The binder covered a long, mostly helical surface of TM_0687, a nucleoid-associated protein from Thermotoga maritima. One helical stretch of the target offered hydrophobic side chains interspersed with glutamines, and a second, later in the chain, set methionines among charged residues. The binder was a 65-residue minibinder with two helices.

Target sequence: MKKIKSFGGKSLGGGKQEKILKDFARMQEELQKKIQELEESFSQIEVEASVGGGAVRIVATCDRRVKDIEIDEDLKEDFDTLKDLLIAGMNEVMEKIEKRREEEMSKITQQFGIPGLM

Starting binder: SKYREIARELFNKQIKFLLELLKGADEDDEELKRLILEQMSKVFSNFKKLMKFFEEFERFRRRHQ

A model of the two together, with the target as the first chain:
Amino acid sequence: MKKIKSFGGKSLGGGKQEKILKDFARMQEELQKKIQELEESFSQIEVEASVGGGAVRIVATCDRRVKDIEIDEDLKEDFDTLKDLLIAGMNEVMEKIEKRREEEMSKITQQFGIPGLM
Amino acid sequence: SKYREIARELFNKQIKFLLELLKGADEDDEELKRLILEQMSKVFSNFKKLMKFFEEFERFRRRHQ
């Protein structure tokens, strides 16, 4: 008996194996779609760094693009401090981007991490 | 690293599940066997995408510590 067979169908209705496989296939397509949708959404997911007590604020999106930089006017006369704060802010947003990308992908992986009843 | 482990556990369970289906398939049911093998390819593809994301983060941390 092939196990579960059968289900009609082989010709006609597929055994339990075919239904189980179709359910599995639907779950794989859902996983693939969620990964693709997440990758496409990174341009809309923002992170931000505020450094120097708020004197420099950098906003970036998780597709690794800087969106905005706000600089306190007092820094326009202090180039060395401005440069240091920009470096710190950029390093912080790069780290936040990578952490947020990992967190978002891990949510998808956890959603599909209990496949036991397939 | 923890997230990579979760992805590996998902992958292993899915492949084991498909291998049991393949073992139980009738020898003459070539269409069912083809569909099972097609799903294995998709499982590998999704696993590679997940691992790529987690490996990129680990490389970033090593390079910028």
């Amino acid at each position: 008996m092939k196990k579960i067979k059968s289900f009609g169908g082989k010709s006609l209705g597929g055994g339990k194996q075919e239904k189980i496989l179709k359910d599995f296939a639907r779950m794989q397509e859902e996983l693939q779609k969620k990964i693709q949708e997440l990758e496409e959404s990174f341009s809309q997911i923002e992170v931000e760094a505020s450094v120097g007590g708020g004197a420099v604020r950098i906003v970036a999106t998780c597709d690794r693009r800087v969106k905005d930089i706000e600089i306190d006017e007092d820094l326009k006369e202090d180039f060395d401090t401005l440069k240091d704060l920009l470096i710190a802010g950029m390093n912080e947003v790069m780290e936040k981007i990578e952490k947020r990308r990992e967190e978002e992908m891990s949510k998808i992986t956890q959603q599909f991490g209990i496949p036991g009843l397939m | 690293s923890k997230y990579r482990e979760i992805a590996r556990e998902l992958f292993n369970k899915q492949i084991k599940f498909l291998l049991e289906l393949l073992k139980g398939a009738d020898e003459d049911d070539e269409e069912l066997k083809r569909l099972i093998l097609e799903q294995m390819s998709k499982v590998f593809s999704n696993f590679k995408k997940l691992m790529k994301f987690f490996e990129e983060f680990e490389r970033f941390r090593r390079r910028h510590q």

At the start, binder Phe17, Leu18, Gln39 and Val43 gathered around target Phe24, while the end of the second helix reached target Met94 to Ser106. All structures and effects on binding described here came from computed models of the complex, not from measurement. Each variant was made from, and compared with, the best design so far, called the reference.

## Variant 1: position 3

Once tyrosine 3 was changed to phenylalanine, the binder was predicted to be neither tighter nor weaker. Near the start of the first helix, either ring rested against target Glu102 and Ser106, suggesting that the hydroxyl added little. The starting design remained the reference.

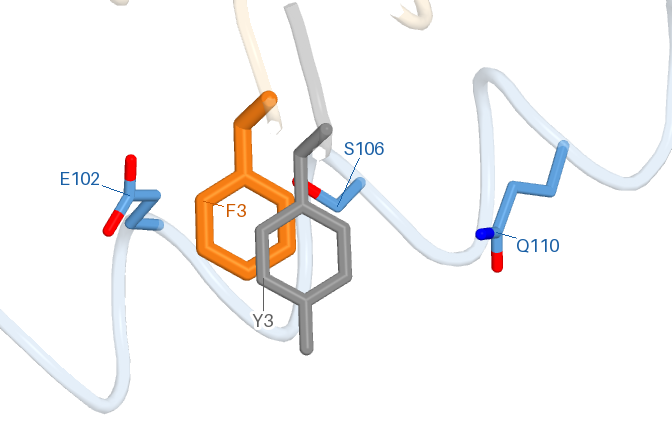
Tyrosine 3 to phenylalanine, with the old side chain gray, the new one orange, and target Glu102, Ser106 and Gln110 blue. Only one of the repeated predictions is pictured each time, with dashes for its possible hydrogen bonds; the description keeps to bonds found in a majority of the models.

## Variant 2: positions 26, 43 and 56

Following the changes of aspartate 26 to tyrosine, valine 43 to leucine and glutamate 56 to aspartate, the complex was predicted to be far less stable. Loop residue Asp26 had only grazed target Lys2, but Val43 had sat against Phe24 and Gln28, and Glu56 had formed a salt bridge with Arg64. The variant could not be placed reliably, so crowding by leucine and the shorter reach of aspartate were only possible causes.

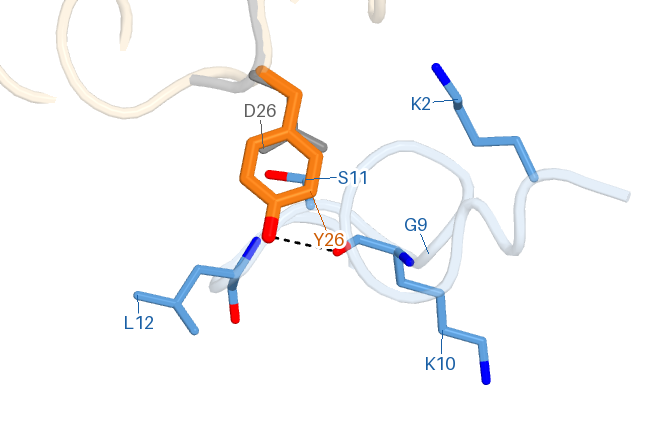
Aspartate 26 to tyrosine, with target Lys2 and Gly9 through Leu12.

## Variant 3: position 18

With leucine 18 changed to tyrosine, the binder was predicted to associate far less readily than the reference. Leu18, in the first helix, had lain against target Phe24, and no trustworthy binding arrangement emerged for its replacement. A larger, rigid ring with a polar tip may have fitted poorly in this hydrophobic cluster.

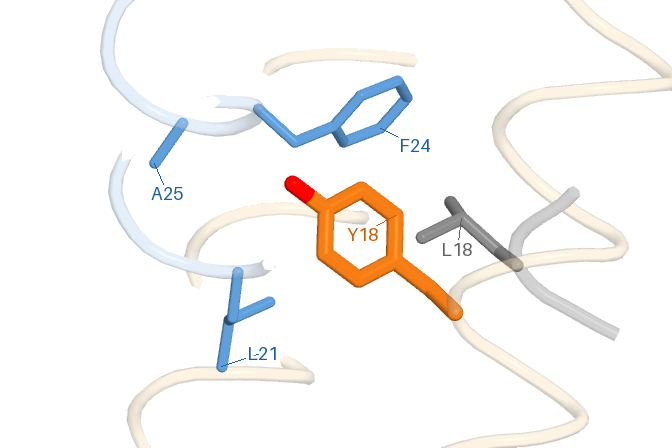
Leucine 18 to tyrosine, with target Leu21, Phe24 and Ala25.

## Variant 4: positions 10, 17 and 35

With leucine 10 to proline, phenylalanine 17 to tyrosine and leucine 35 to alanine, predicted binding worsened. Pro10 settled against target Gly113, Tyr17 kept Ile20 and Phe24 while adding Met118, and position 35 stayed marginal. Elsewhere, binder Tyr3 left target Ser106, and binder Lys42 lost its salt bridge to Glu29. Proline, lacking a backbone hydrogen-bond donor, may have distorted the first helix, though it was not tested alone.

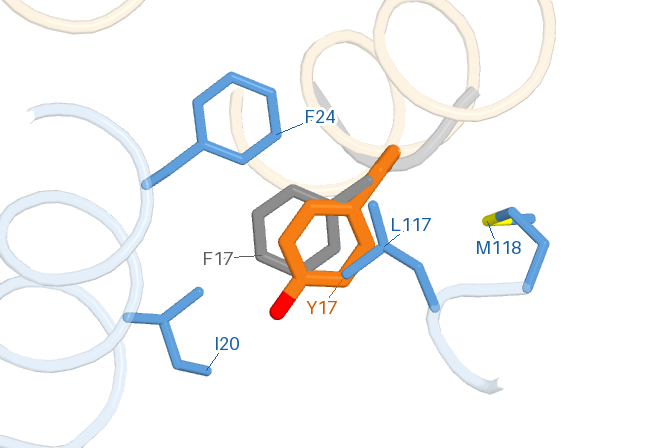
Phenylalanine 17 to tyrosine, with target Ile20, Phe24, Leu117 and Met118.

## Variant 5: positions 17, 18 and 36

Carrying phenylalanine 17 to aspartate, leucine 18 to asparagine and isoleucine 36 to glycine, the binder was expected to be far weaker than the reference. The original side chains had together covered target Ile20, Leu21 and Phe24. The variant gave no dependable model of the complex, plausibly because two polar groups and a glycine offered that oily patch so little.

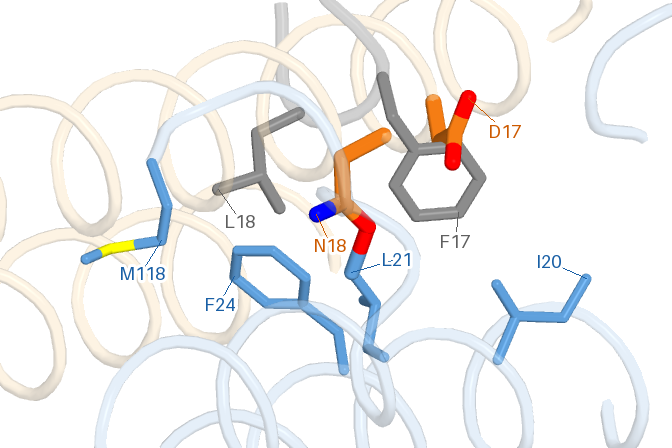
Phenylalanine 17 to aspartate and leucine 18 to asparagine, with target Ile20, Leu21, Phe24 and Met118.

## Variant 6: position 36

Under the change of isoleucine 36 to phenylalanine, predicted binding was preserved. The isoleucine, in the second helix, had packed against target Leu21, which the ring only brushed. New contacts from binder Ile6, Leu10 and Leu21 to target Gln110, Gly113 and Ile20, respectively, may have compensated. The change was not kept.

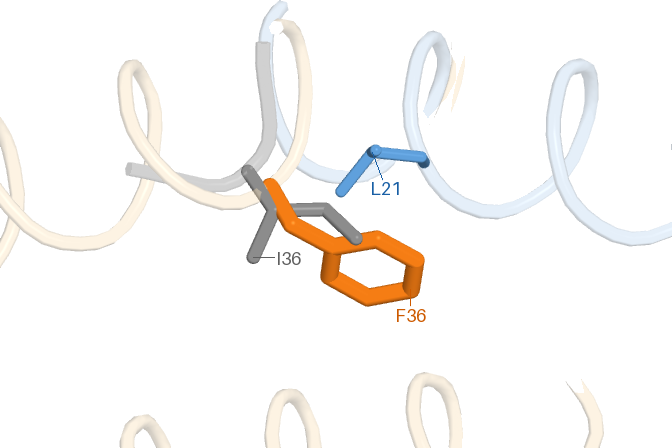
Isoleucine 36 to phenylalanine, with target Leu21.

## Variant 7: position 32

Once leucine 32 was changed to asparagine, the modelled binder held on about as tightly as before. Leu32 had leaned on target Gln17, whereas the asparagine merely skimmed target Leu21. Binder Gly24 lost its backbone hydrogen bond to Gln17, and binder Gln39 its packing against target Leu21. These contacts appeared dispensable, and the reference stood.

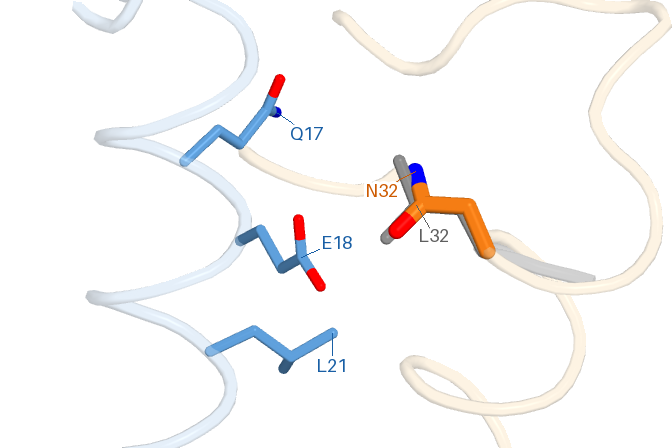
Leucine 32 to asparagine, with target Gln17, Glu18 and Leu21.

## Variant 8: position 29

Following the change of aspartate 29 to glycine, the computed complex was about equally stable. This loop position gave up a faint contact with target Lys10. The hydrogen bond from binder Gly24 to Gln17 and the salt bridge from binder Lys42 to Glu29 also disappeared. Water competes for such polar groups, which might explain why the losses mattered so little.

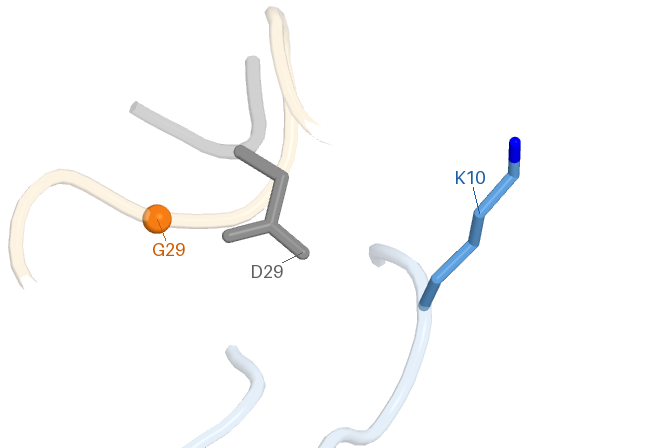
Aspartate 29 to glycine, with target Lys10.

## Variant 9: position 18

With leucine 18 changed to methionine, the binder was predicted to associate as readily as the reference. Methionine maintained the contact with target Phe24 and also reached target Leu21. Its flexible, nonpolar chain probably adapted to a space that had not suited tyrosine, but it brought no clear gain and was not adopted.

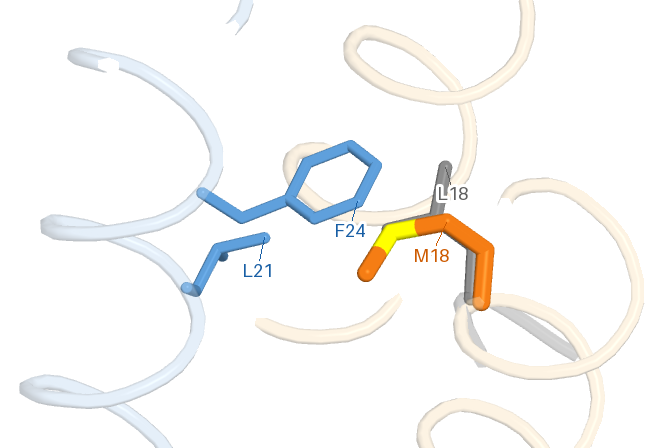
Leucine 18 to methionine, with target Leu21 and Phe24.

## Variant 10: position 49

With lysine 49 to glutamate, predicted binding held. Lysine had lain along target Ile35, while glutamate put a negative charge near target Glu39. Any repulsion was apparently mild, or offset by a new contact between binder Leu35 and target Leu21. The reference kept its lysine.

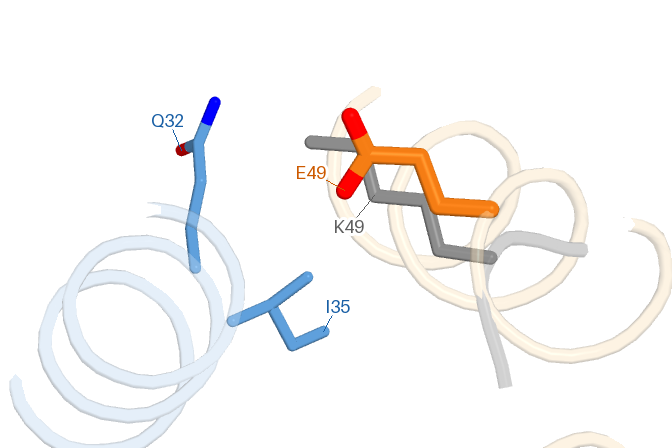
Lysine 49 to glutamate, with target Gln32 and Ile35.

## Variant 11: position 18

Carrying leucine 18 to phenylalanine, the binder was expected to be far weaker than the reference. Leucine had fitted against target Phe24, but with phenylalanine the binder's placement became uncertain. Since this ring has no hydroxyl, the result pointed to aromatic bulk or rigidity as the likely trouble with tyrosine too.

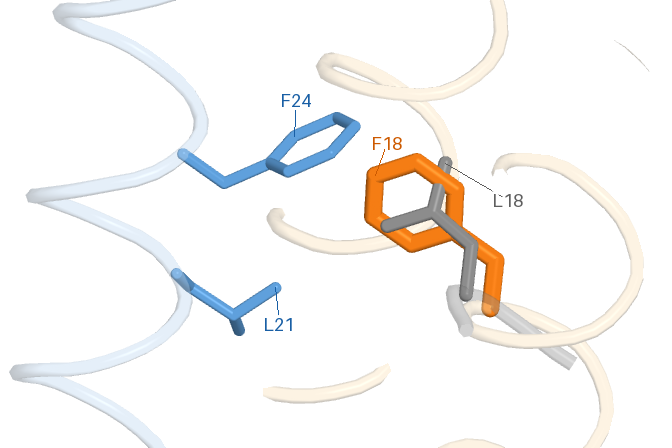
Leucine 18 to phenylalanine, with target Leu21 and Phe24.

## Variant 12: positions 18, 42 and 54

Under leucine 18 to glutamine, lysine 42 to arginine and phenylalanine 54 to valine, predicted binding was impaired. Gln18 still met target Phe24, but Arg42 did not sustain the salt bridge to Glu29, and Val54 lost the ring's contacts with Met105 and Ser106. The hydrogen bond from binder Gly24 also went. Variant 8 had tolerated losing both polar links, so reduced packing at 54 or added polarity at 18 seemed likelier causes.

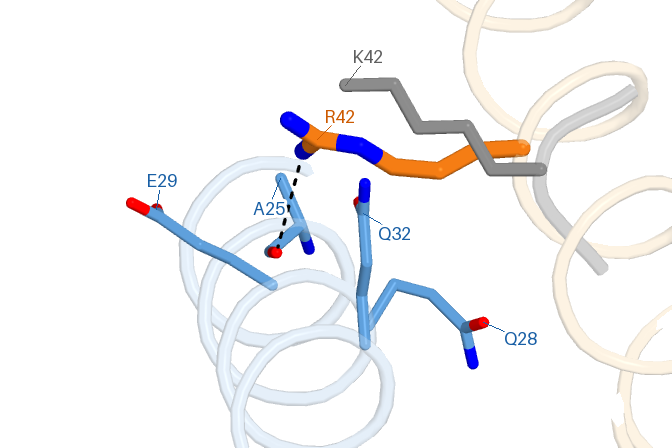
Lysine 42 to arginine, with target Ala25, Gln28, Glu29 and Gln32.

## Variant 13: position 21

Once leucine 21 was changed to methionine, the binder was predicted to be tighter. Late in the first helix, methionine touched the same target residues as leucine had, Gln17 and Leu21. Binder Leu10 gained a contact with target Gly113, and binder Gly24 lost its hydrogen bond. The flexible chain may have seated better, though the contacts did not clearly explain the gain. This variant became the reference.

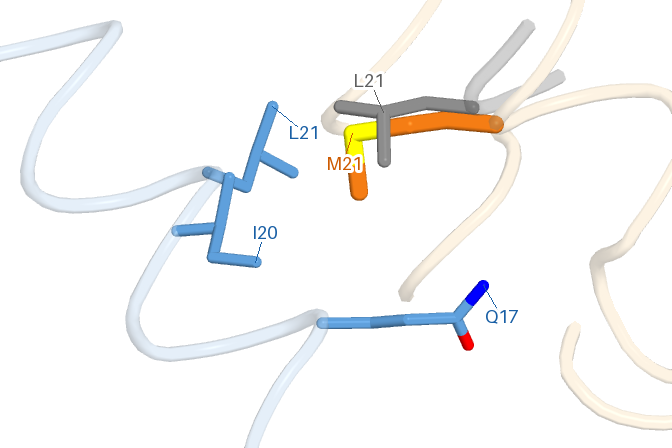
Leucine 21 to methionine, with target Gln17, Ile20 and Leu21.

## Variant 14: positions 31, 50 and 57

Following glutamate 31 to lysine, leucine 50 to isoleucine and phenylalanine 57 to arginine, the modelled complex was about as stable as the reference. Position 31 made no lasting contact, and Ile50 retained target Ile35 and Met105. Phe57 had rested on target Glu98 and Glu102; arginine stayed against Glu98, hydrogen-bonded to its backbone and formed salt bridges with Glu95 and Glu102. Packing lost at binder Ile6, Leu10 and Phe60 may have cancelled the benefit of matching charges. None of the changes was kept.

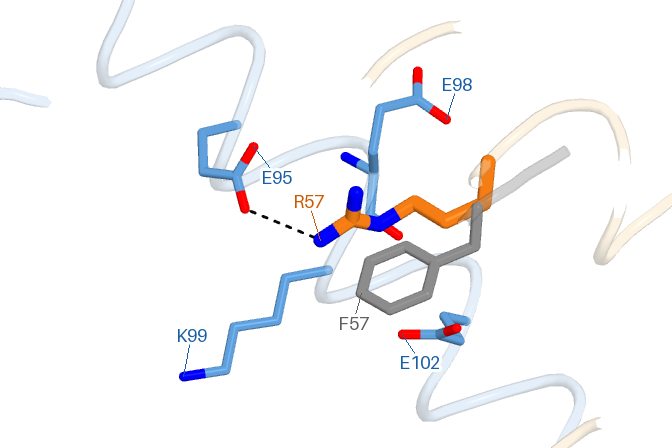
Phenylalanine 57 to arginine, with target Glu95, Glu98, Lys99 and Glu102.

## Variant 15: positions 3, 50 and 53

With tyrosine 3 to proline, leucine 50 to isoleucine and phenylalanine 53 to valine, the binder was predicted to associate more readily. Pro3 retained only target Ser106, Ile50 added Thr109 to Ile35 and Met105, and Val53 left Phe42 while keeping Arg101 and Met105. Binder Asn46 and Phe57 gained target Ile35 and Lys99, respectively, although binder Ile6 and Leu10 lost contacts and Glu56 neared the like-charged target Glu98.

A smaller residue at 53 perhaps let the second helix settle better, and proline is usually easier to accommodate at a helix's start. No single change could be credited, and all three joined Met21 in the new reference.

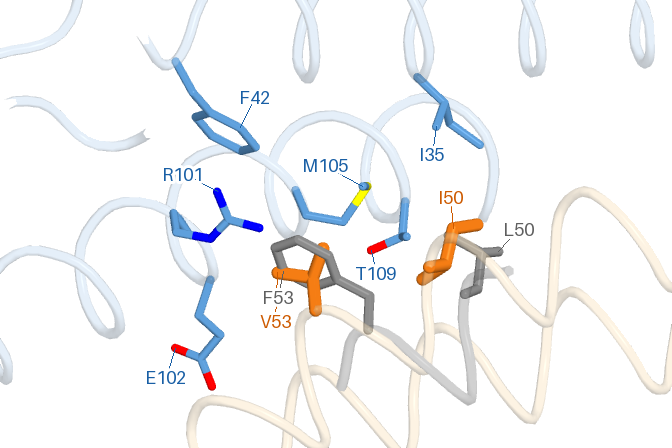
Phenylalanine 53 to valine and leucine 50 to isoleucine, with target Ile35, Phe42, Arg101, Met105 and Thr109.

## Variant 16: positions 28, 39 and 49

With aspartate 28 to glycine, glutamine 39 to leucine and lysine 49 to valine, predicted binding worsened sharply. Loop residue Asp28 had lacked a stable partner, Gln39 had fitted against target Leu21, Phe24 and Ala25, and Lys49 against Ile35. No convincing bound structure emerged, leaving the cause unresolved, but extra hydrophobicity beside nonpolar target residues was evidently no guarantee of a fit.

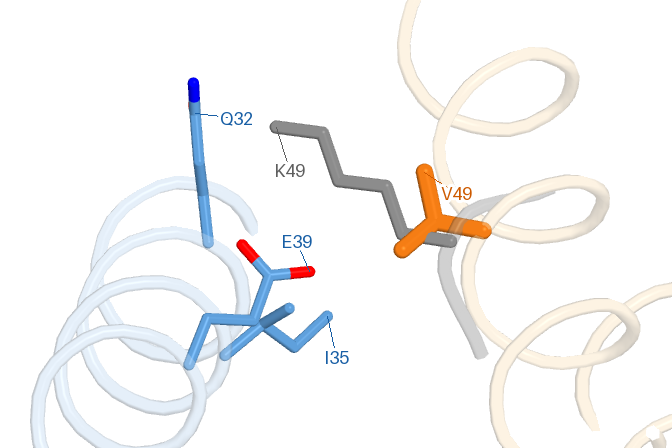
Lysine 49 to valine, with the variant laid onto the earlier design's pose beside target Gln32, Ile35 and Glu39.

## Variant 17: positions 13, 54 and 56

Carrying lysine 13 to glutamate, phenylalanine 54 to lysine and glutamate 56 to valine, the binder was expected to be weaker than the reference. Position 13 let go of target Met118, Lys54 lost the ring's broad contact with Glu102, Met105, Ser106 and Thr109, and Val56 could not form the salt bridges to Arg64 and Arg101. Binder Val53 and Phe60 also lost packing, suggesting that this end of the helix had loosened despite gains at binder Ile6 and Leu10.

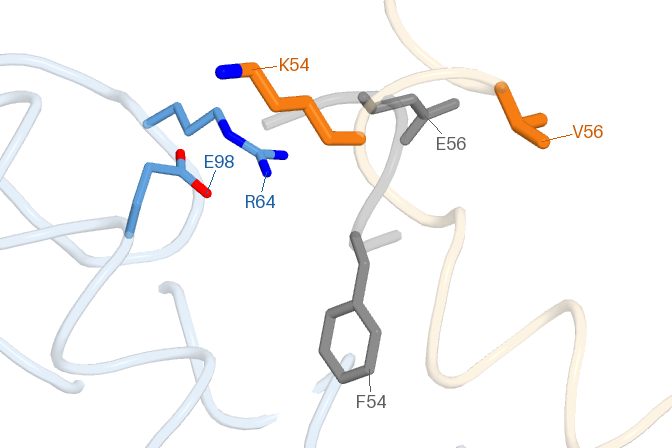
Phenylalanine 54 to lysine and glutamate 56 to valine, with the old binder laid onto the new pose beside target Arg64 and Glu98.

## Variant 18: positions 10, 18 and 28

Under leucine 10 to tyrosine, leucine 18 to phenylalanine and aspartate 28 to glutamate, predicted binding was severely impaired. Position 10 moved from target Phe112 to Ile114 and Pro115, and position 28 remained unengaged. Phe18 did meet target Leu21 and Phe24, but binder Gln14 lost its hydrogen bond to Gln28 and binder Gln39 its contact with Phe24. Given variant 11, the ring at 18 was the likeliest cause, perhaps by displacing its neighbours.

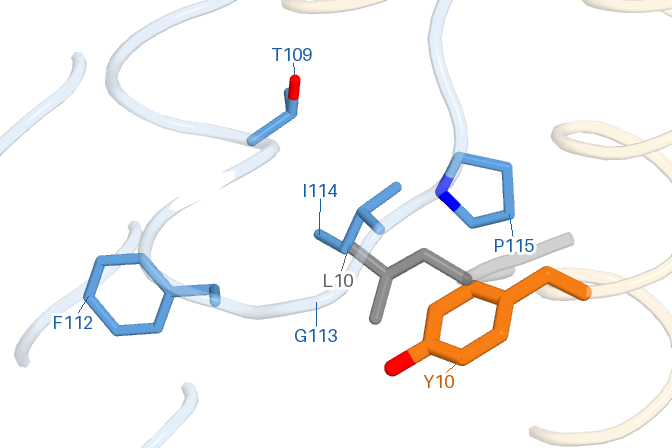
Leucine 10 to tyrosine, with target Thr109 and Phe112 through Pro115.

## The resulting design and the target's preferences

Variant 15 was the best design overall, with predicted binding far better than at the start and a confidently modelled interface. It combined tyrosine 3 to proline, leucine 21 to methionine, leucine 50 to isoleucine and phenylalanine 53 to valine.

Final binder: SKPREIARELFNKQIKFLLEMLKGADEDDEELKRLILEQMSKVFSNFKKIMKVFEEFERFRRRHQ

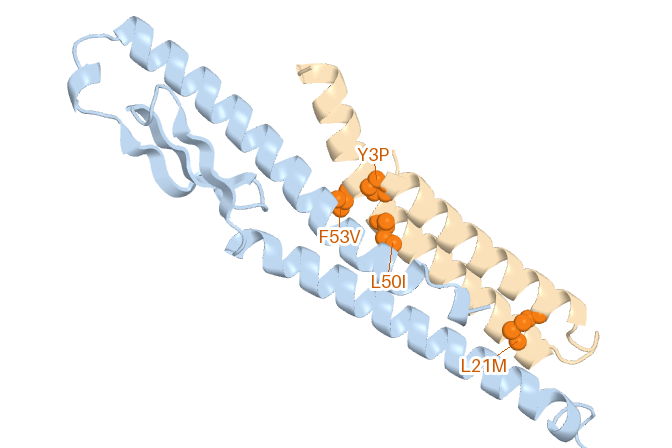
The whole final complex, with the target pale blue, the binder pale orange and side chains that differ from the start as orange spheres.

The predictions favored snug nonpolar cover for target Ile20, Leu21 and Phe24, supplied by binder Phe17, Leu18, Met21, Ile36 and Val43 alongside Gln39. Methionine at 21 was the only change shown to help alone, and position 18 suited leucine or methionine. Binder Gln14 and Asn46 provided amide hydrogen bonds to target Gln28, though neither was varied.

Around target Met105, the favored combination was compact, branched side chains at binder positions 50 and 53, phenylalanine at 54, and glutamate at 56 facing target Arg64 and Arg101, all inferred from grouped changes. Binder positions 3, 29, 32, 36 and 49 each tolerated a substitution. The models argued most clearly against an aromatic ring at 18 and, less directly, against making the cluster around target Phe24 polar, putting proline in mid-helix or removing the ring at 54.